Target, hydrogenase maturation factor HypA from an Archaeoglobi archaeon: MHEYSVAYQIYETLKNVISEREDVKRVRKVSLEIGELTMINPEQLEFCFRAIISDDELMSSAELEIEMKKAEVECGRCGRIDEPIMGIFICPKCGGTLKISGGRDLIIKSVDLEVES

Starting nanobody, numbered sequentially along the chain, as is the target: QVQLQESGGGLVQAGGSLRLSCAASGRTDSLYAMGWFRQAPGKEREFVATITLAKNIIYYTDSVKGRFTISRDNAKNTVYLQMNSLKPDDTAVYYCAAGRSSDGIGYNPDDYDYWGQGTQVTVSS

Here is the predicted structure of the unmutated complex.
């Protein structure tokens, strides 16, 4: 259900974004960037999105491209940490406390349209 | 019943950065999405970026992708626009907007219910 409500909100946003154009023949591709802290399963999201768009004449054949984006992890003493934290919020370099930021958003990166000529 | 207040505008040289803030007050629990628009002299108000408040679904206009980042602070009902790599063409009055409904929320300004006063951004060459 989480992925379904997300997929539906993406669909609503896309409808609004393309509604200003009168010349759209179809949506070719939608590219998403999904933060890992959203806890969204990309395969489940695609399944839900496909179901939602199946009856939409403009979107029903659209490809969905998903990129998962890591959260940013920072130690107050060591700066940016690129290593996996493995569920522990302790800096692997100095033992200090980690701050985790980003990774909570879903971005519609691009909407590739086929337009009427 | 919702008031929006922008801040953070100013004068900056090309290639520079600015961060805009928009604080929402009043009946903010009724809001579906918030966004940024801009209006250059002699032009119509144009869409910049939007974020939905339940799921943080974000969309940008093409001319700002990779340079601008919209974000929000849930605890403060505040939306931000981080503007990097600014160009003279980004010069405009920037408006915060908010809408109550999923219908029509996108890049059409007529679909937004509440507007701030605007903040001037000027990018010099």
């Amino acid at each position: 259900m989480h992925e379904y409500s997300v997929a539906y909100q993406i669909y609503e946003t896309l409808k609004n974004v393309i509604s200003e154009r009168e010349d759209v023949k179809r949506v070719r591709k939608v590219s998403l960037e999904i933060g890992e802290l959203t806890m969204i399963n990309p395969e489940q999201l695609e399944f839900c999105f496909r179901a939602i768009i199946s009856d939409d004449e403009l979107m029903s054949s659209a490809e969905l491209e998903i990129e998962m984006k890591k959260a940013e992890v920072e130690c107050g003493r060591c700066g940016r940490i690129d290593e996996p934290i493995m569920g522990i919020f302790i800096c692997p370099k100095c033992g200090g406390t980690l701050k985790i930021s980003g990774g909570r958003d879903l971005i519609i990166k691009s909407v590739d349209l086929e337009v009427e000529s | 019943q919702v008031q929006l207040q922008e801040s953070g505008g100013g004068l900056v040289q090309a290639g520079g950065s600015l961060r805009l803030s928009c604080a929402a007050s009043g009946r903010t629990d009724s809001l579906y999405a918030m966004g940024w628009f801009r209006q250059a002299p002699g032009k119509e108000r144009e869409f910049v970026a939007t974020i939905t408040l339940a799921k943080n679904i974000i969309y940008y206009t093409d001319s700002v992708k990779g340079r601008f980042t919209i974000s929000r602070d849930n605890a403060k009902n505040t939306v931000y626009l981080q503007m990097n790599s600014l160009k003279p063409d980004d010069t405009a009055v920037y408006y915060c907007a908010a809408g109550r409904s999923s219908d029509g929320i996108g890049y059409n300004p007529d679909d937004y219910d509440y507007w701030g006063q605007g903040t001037q951004v000027t990018v010099s060459s």

All structures and binding effects described here were computed, not measured.

The first candidate carried K55→F in CDR2 and was predicted to bind far more tightly than the starting design. K55 had rested against V6 and Q9 of the target helix; F55 kept both contacts and also reached H2 and S5. The aromatic ring probably covered this end of the helix better than a flexible, charged lysine. This candidate became the working design.

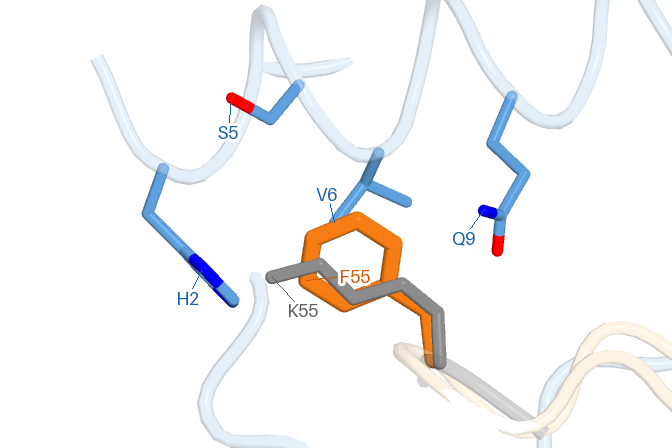
K55→F beside target H2, S5, V6 and Q9, with the old side chain in gray, the new one in orange and target residues in blue. These views use one predicted model apiece and draw its polar contacts as dashes; the text goes by what most predictions agree on, which may be fewer bonds.

I105→Q, in CDR3, was classified by prediction as affinity-neutral. The isoleucine had lain against target T13, whereas the glutamine only grazed N16, suggesting that the hydrophobic contact had contributed little. The substitution was not kept.

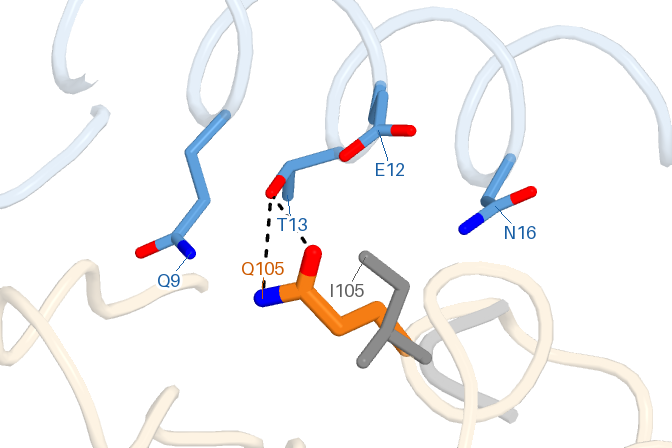
I105→Q with target Q9, E12, T13 and N16.

Modeled next was G106→Y in CDR3, which appeared to leave binding essentially unaffected. The tyrosine settled against target N16 and V17, where glycine had scarcely reached N16, but binder Y60 lost its contact with target I107. Gain and loss may have canceled, and the working design was unchanged.

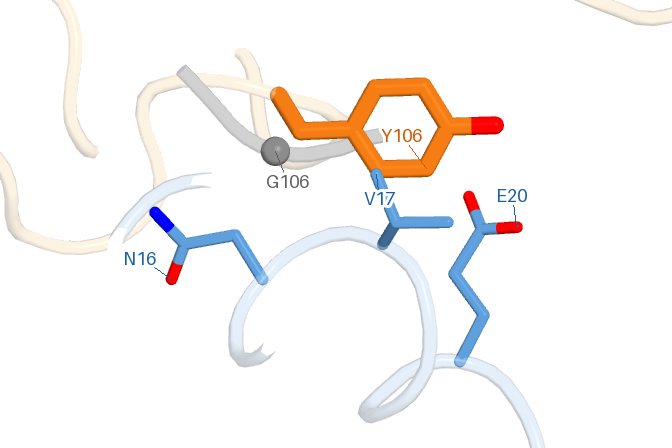
G106→Y with target N16, V17 and E20.

For Y32→H in CDR1 with T52→L and N56→G in CDR2, predicted binding was sharply down. Y32 had hydrogen-bonded to target Q9 and E12, T52 to Q9, and N56 to D105; none of these bonds survived, although G56 kept the backbone bond to target L106. Binder I57 and S102 also lost contacts. The dismantled polar network plausibly explained the drop, but no single substitution could be blamed, and none was retained.

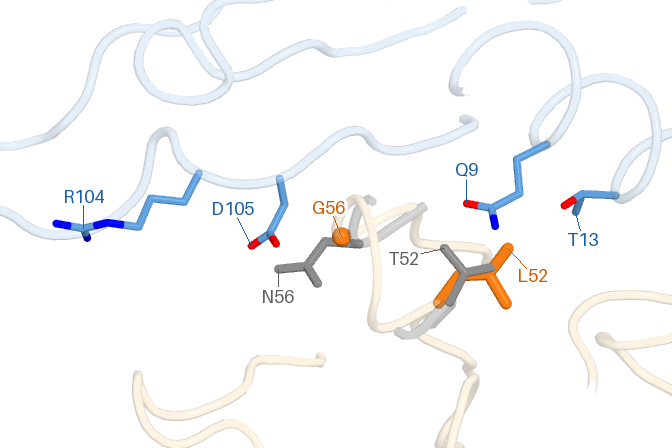
N56→G and T52→L with target Q9, T13, R104 and D105.

The CDR3 pair D103→E and I105→G was predicted to bind more tightly than the working design. Position 103 only skimmed target N16 before and after. The glycine gave up close contact with target T13, which binder I57 now engaged. Removing the side chain may have let the loops settle differently, though the contacts did not clearly explain the gain. Both substitutions were carried forward.

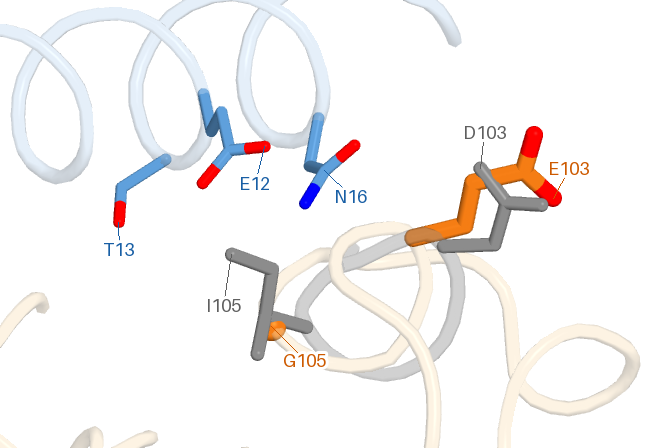
I105→G and D103→E with target E12, T13 and N16.

N56→Q in CDR2 with G104→I in CDR3 was computed to be strongly affinity-reducing. The longer Q56 still touched target D105 but no longer hydrogen-bonded to it, while I104 gained a backbone hydrogen bond to target N16. Binder Y32 lost its hydrogen bond to target E12, and S102 its packing there. These losses may have outweighed the new bond, and the pair was discarded.

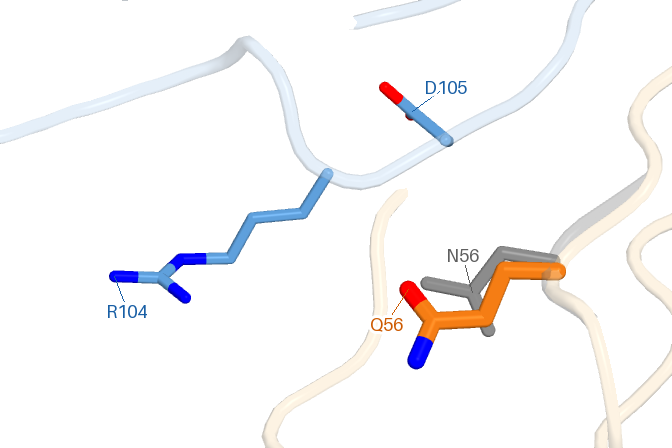
N56→Q with target R104 and D105.

When A54→N and I57→Q in CDR2 were modeled with Y107→F in CDR3, they appeared to impair binding severely. The candidate could not be placed reliably on the target, so its contacts were unknown. In the working design, which was retained, A54 brushed target Q9, Y107 lay against V17 and E20, and I57 nestled among Q9, I10, T13, L106 and I108. A polar amide in that largely hydrophobic groove was one possible cause.

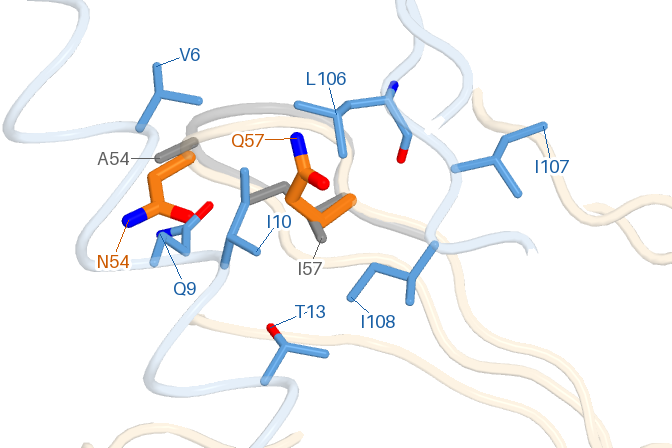
I57→Q and A54→N, laid onto the working design's pose, with target V6, Q9, I10, T13, L106, I107 and I108.

The prediction for F55→L, G105→I and Y107→R was that binding fell steeply. L55 kept target V6 and Q9 but lost H2, S5 and the backbone hydrogen bond to Q9. The restored isoleucine made only glancing contacts, and binder I57 left target T13, while Y32 and S102 lost interactions with E12. A new salt bridge from R107 to target E20 evidently did not compensate, and the candidate was set aside.

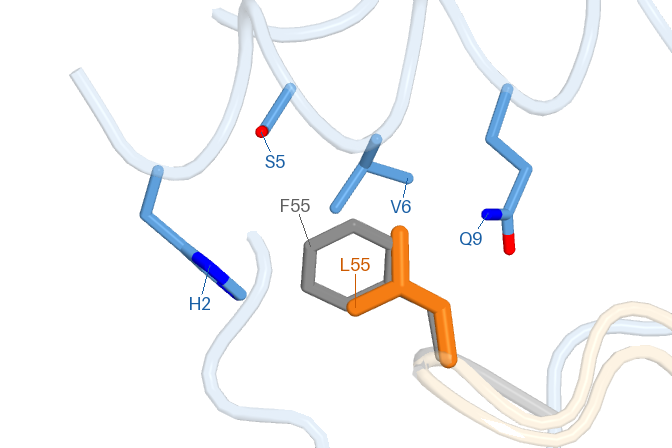
F55→L with target H2, S5, V6 and Q9.

With N56→T and I58→V in CDR2, the nanobody was expected to bind far more loosely than the working design. No dependable binding geometry emerged. N56 and I58 had paired with the target strand through backbone hydrogen bonds to L106 and I108, while also contacting D105 and I107. Branching at 56 or a shorter side chain at 58 may have disturbed this pairing. Neither was kept.

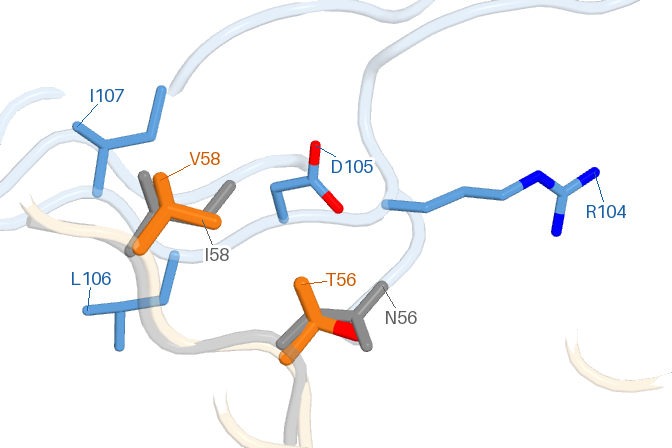
I58→V and N56→T with target R104, D105, L106 and I107.

The CDR2 substitutions I58→L and Y59→I were together predicted to be affinity-reducing. L58 preserved the strand contacts, but I59 exchanged target V17 for T13 while keeping I108. Binder I57 lost target T13, and binder N108 lost a backbone hydrogen bond to E20. The smaller residue at 59 may have spanned helix and strand less well than tyrosine. The working design stood.

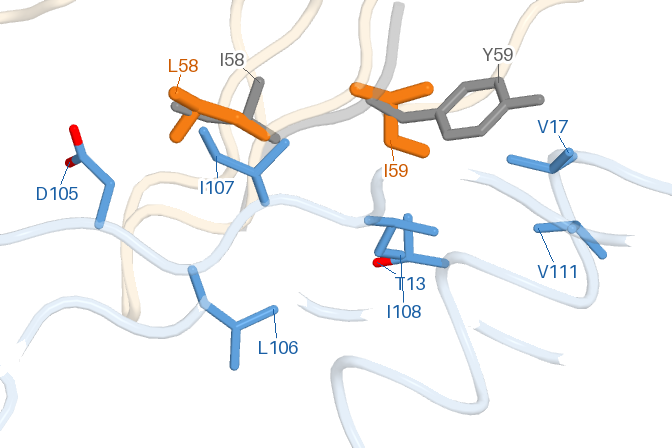
I58→L and Y59→I with target T13, V17, D105, L106, I107, I108 and V111.

Modeling F55→L with Y59→L indicated greatly impaired binding. L55 again lost target H2, S5 and the backbone bond to Q9, whereas L59 still reached V17 and I108. Binder Y32 lost its bond to target E12, and I57 its contact with T13. The pattern suggested that leucine was a poor replacement for the ring at 55, although position 59 could also have contributed. Both aromatic residues stayed.

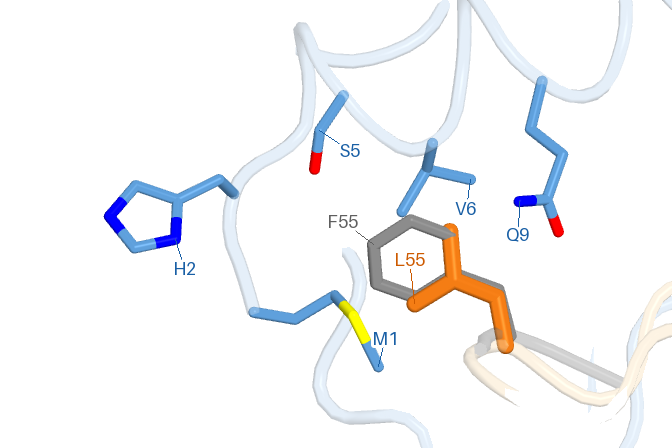
F55→L with target M1, H2, S5, V6 and Q9.

For I58→K, G104→I and G106→Y, predicted binding was up. K58 formed a salt bridge with target D105 while preserving the backbone pairing and the contact with I107, as suits a long aliphatic chain with a charged tip. In CDR3, I104 and Y106 both made backbone hydrogen bonds to target N16, and Y106 covered T13, N16 and V17. Binder Y32 gained packing against target E12, and N108 a hydrogen bond to E20.

In exchange, binder N56 lost its hydrogen bonds to the strand, I57 left target T13, and binder D111 approached the like-charged E20. G106→Y alone had been neutral in an earlier background, and G104→I had appeared in a much weaker candidate, so the salt bridge was an attractive explanation, but it was never tested alone. All three substitutions entered the working design.

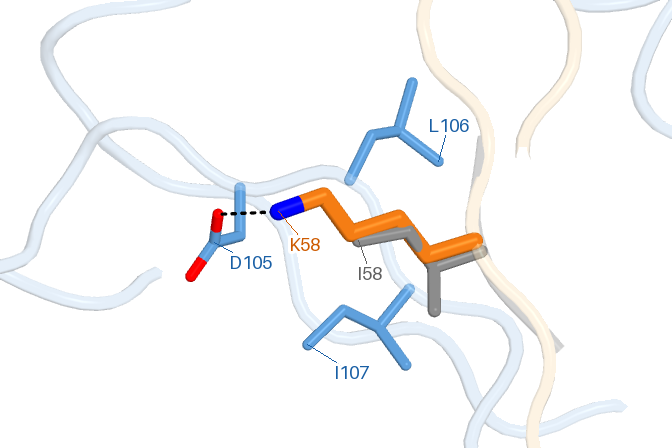
I58→K with target D105, L106 and I107.

E103→R gave a binder predicted to be on par with the working design. Either side chain made only marginal contact with target N16, which probably explained why reversing the charge mattered so little. E103 was retained.

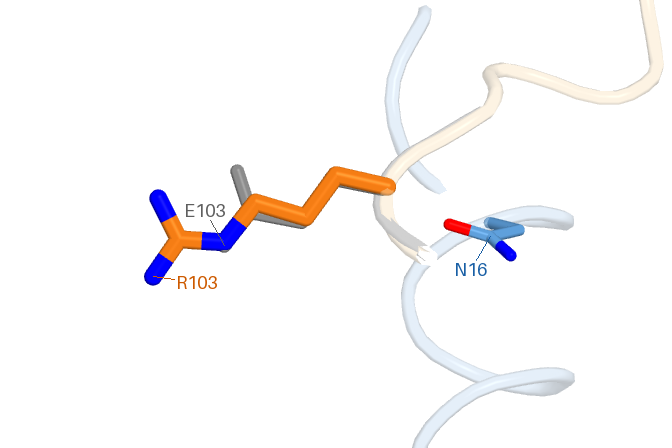
E103→R with target N16.

The combination of F55→H, Y59→V and I104→T was classed computationally as strongly affinity-reducing. H55 gained a hydrogen bond to target S5 but lost H2, and the short V59 no longer reached V17. T104 kept its backbone bond to target N16, although binder Y106 lost both its bond and its packing there. Reduced coverage of the helix may have cost more than the new contacts returned, and the candidate was dropped.

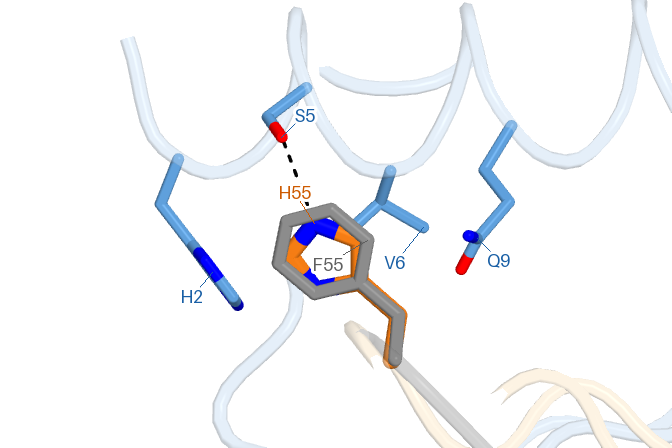
F55→H with target H2, S5, V6 and Q9.

Y32→A, I57→L and S102→A, one in each CDR, were modeled together and appeared to weaken binding greatly. Neither alanine held a stable contact, removing the hydrogen bonds from Y32 to target E12 and from S102 to N16; binder Y106 also lost its backbone bond to N16, though it gained a hydrogen bond to T13. L57 touched the same residues as isoleucine, so the lost polar contacts were the more visible explanation, without excluding a poorer fit at 57. None was adopted.

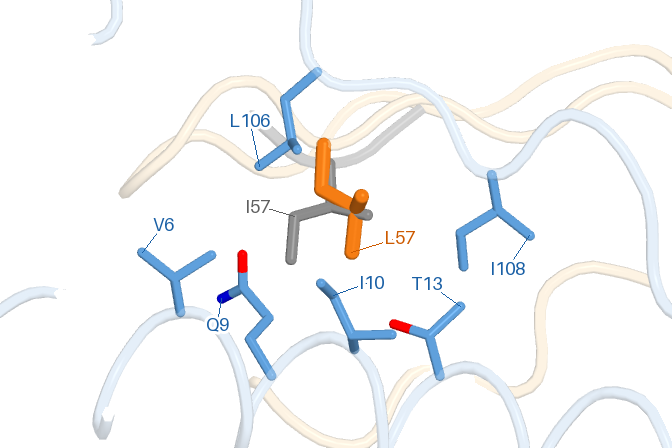
I57→L with target V6, Q9, I10, T13, L106 and I108.

For S102→L with Y107→G in CDR3, computed binding was down by a wide margin. L102 lost the backbone bond to target N16 and only brushed E12 and N16. G107 replaced a slight contact with target V17 by a backbone bond to E20. Binder Y106 also came away from target N16, and Y32 lost its packing on E12, suggesting that the loops sat less well on the helix. The pair was not kept.

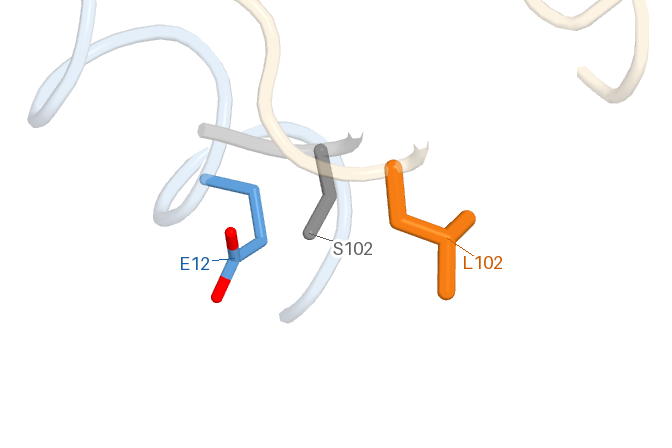
S102→L with target E12.

The best design overall carried K55→F, I58→K, D103→E, G104→I, I105→G and G106→Y, and was predicted to bind far more tightly than the starting nanobody.

Its sequence was: QVQLQESGGGLVQAGGSLRLSCAASGRTDSLYAMGWFRQAPGKEREFVATITLAFNIKYYTDSVKGRFTISRDNAKNTVYLQMNSLKPDDTAVYYCAAGRSSEIGYYNPDDYDYWGQGTQVTVSS

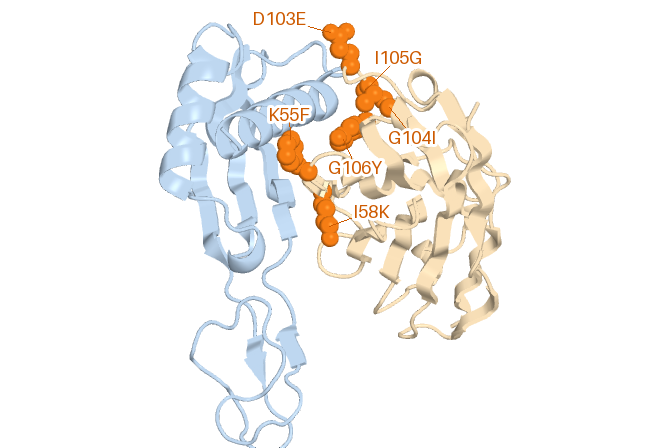
The final complex, with the target in pale blue, the binder in pale orange and side chains that differ from the start as orange spheres.

The predictions favored a binder whose CDR2 bridged the target's helix and strand. The clearest preference was for phenylalanine at binder position 55, over target H2, S5, V6 and Q9. Evidence from combined substitutions also supported isoleucine at 57 in the hydrophobic groove, lysine at 58 beside target D105 with the backbone pairing intact, and tyrosine at 59 across target V17 and I108. Along the helix, the favored design made hydrogen bonds from Y32 to E12, from T52 to Q9, and from the CDR3 backbone at 102, 104 and 106 to N16. Binder positions 103 and 105 tolerated quite different side chains. The predictions disfavored combinations that placed smaller residues at 55 or 59, put a polar residue at 57, or replaced binder Y32, N56, S102 or Y107, even when they added a hydrogen bond or salt bridge.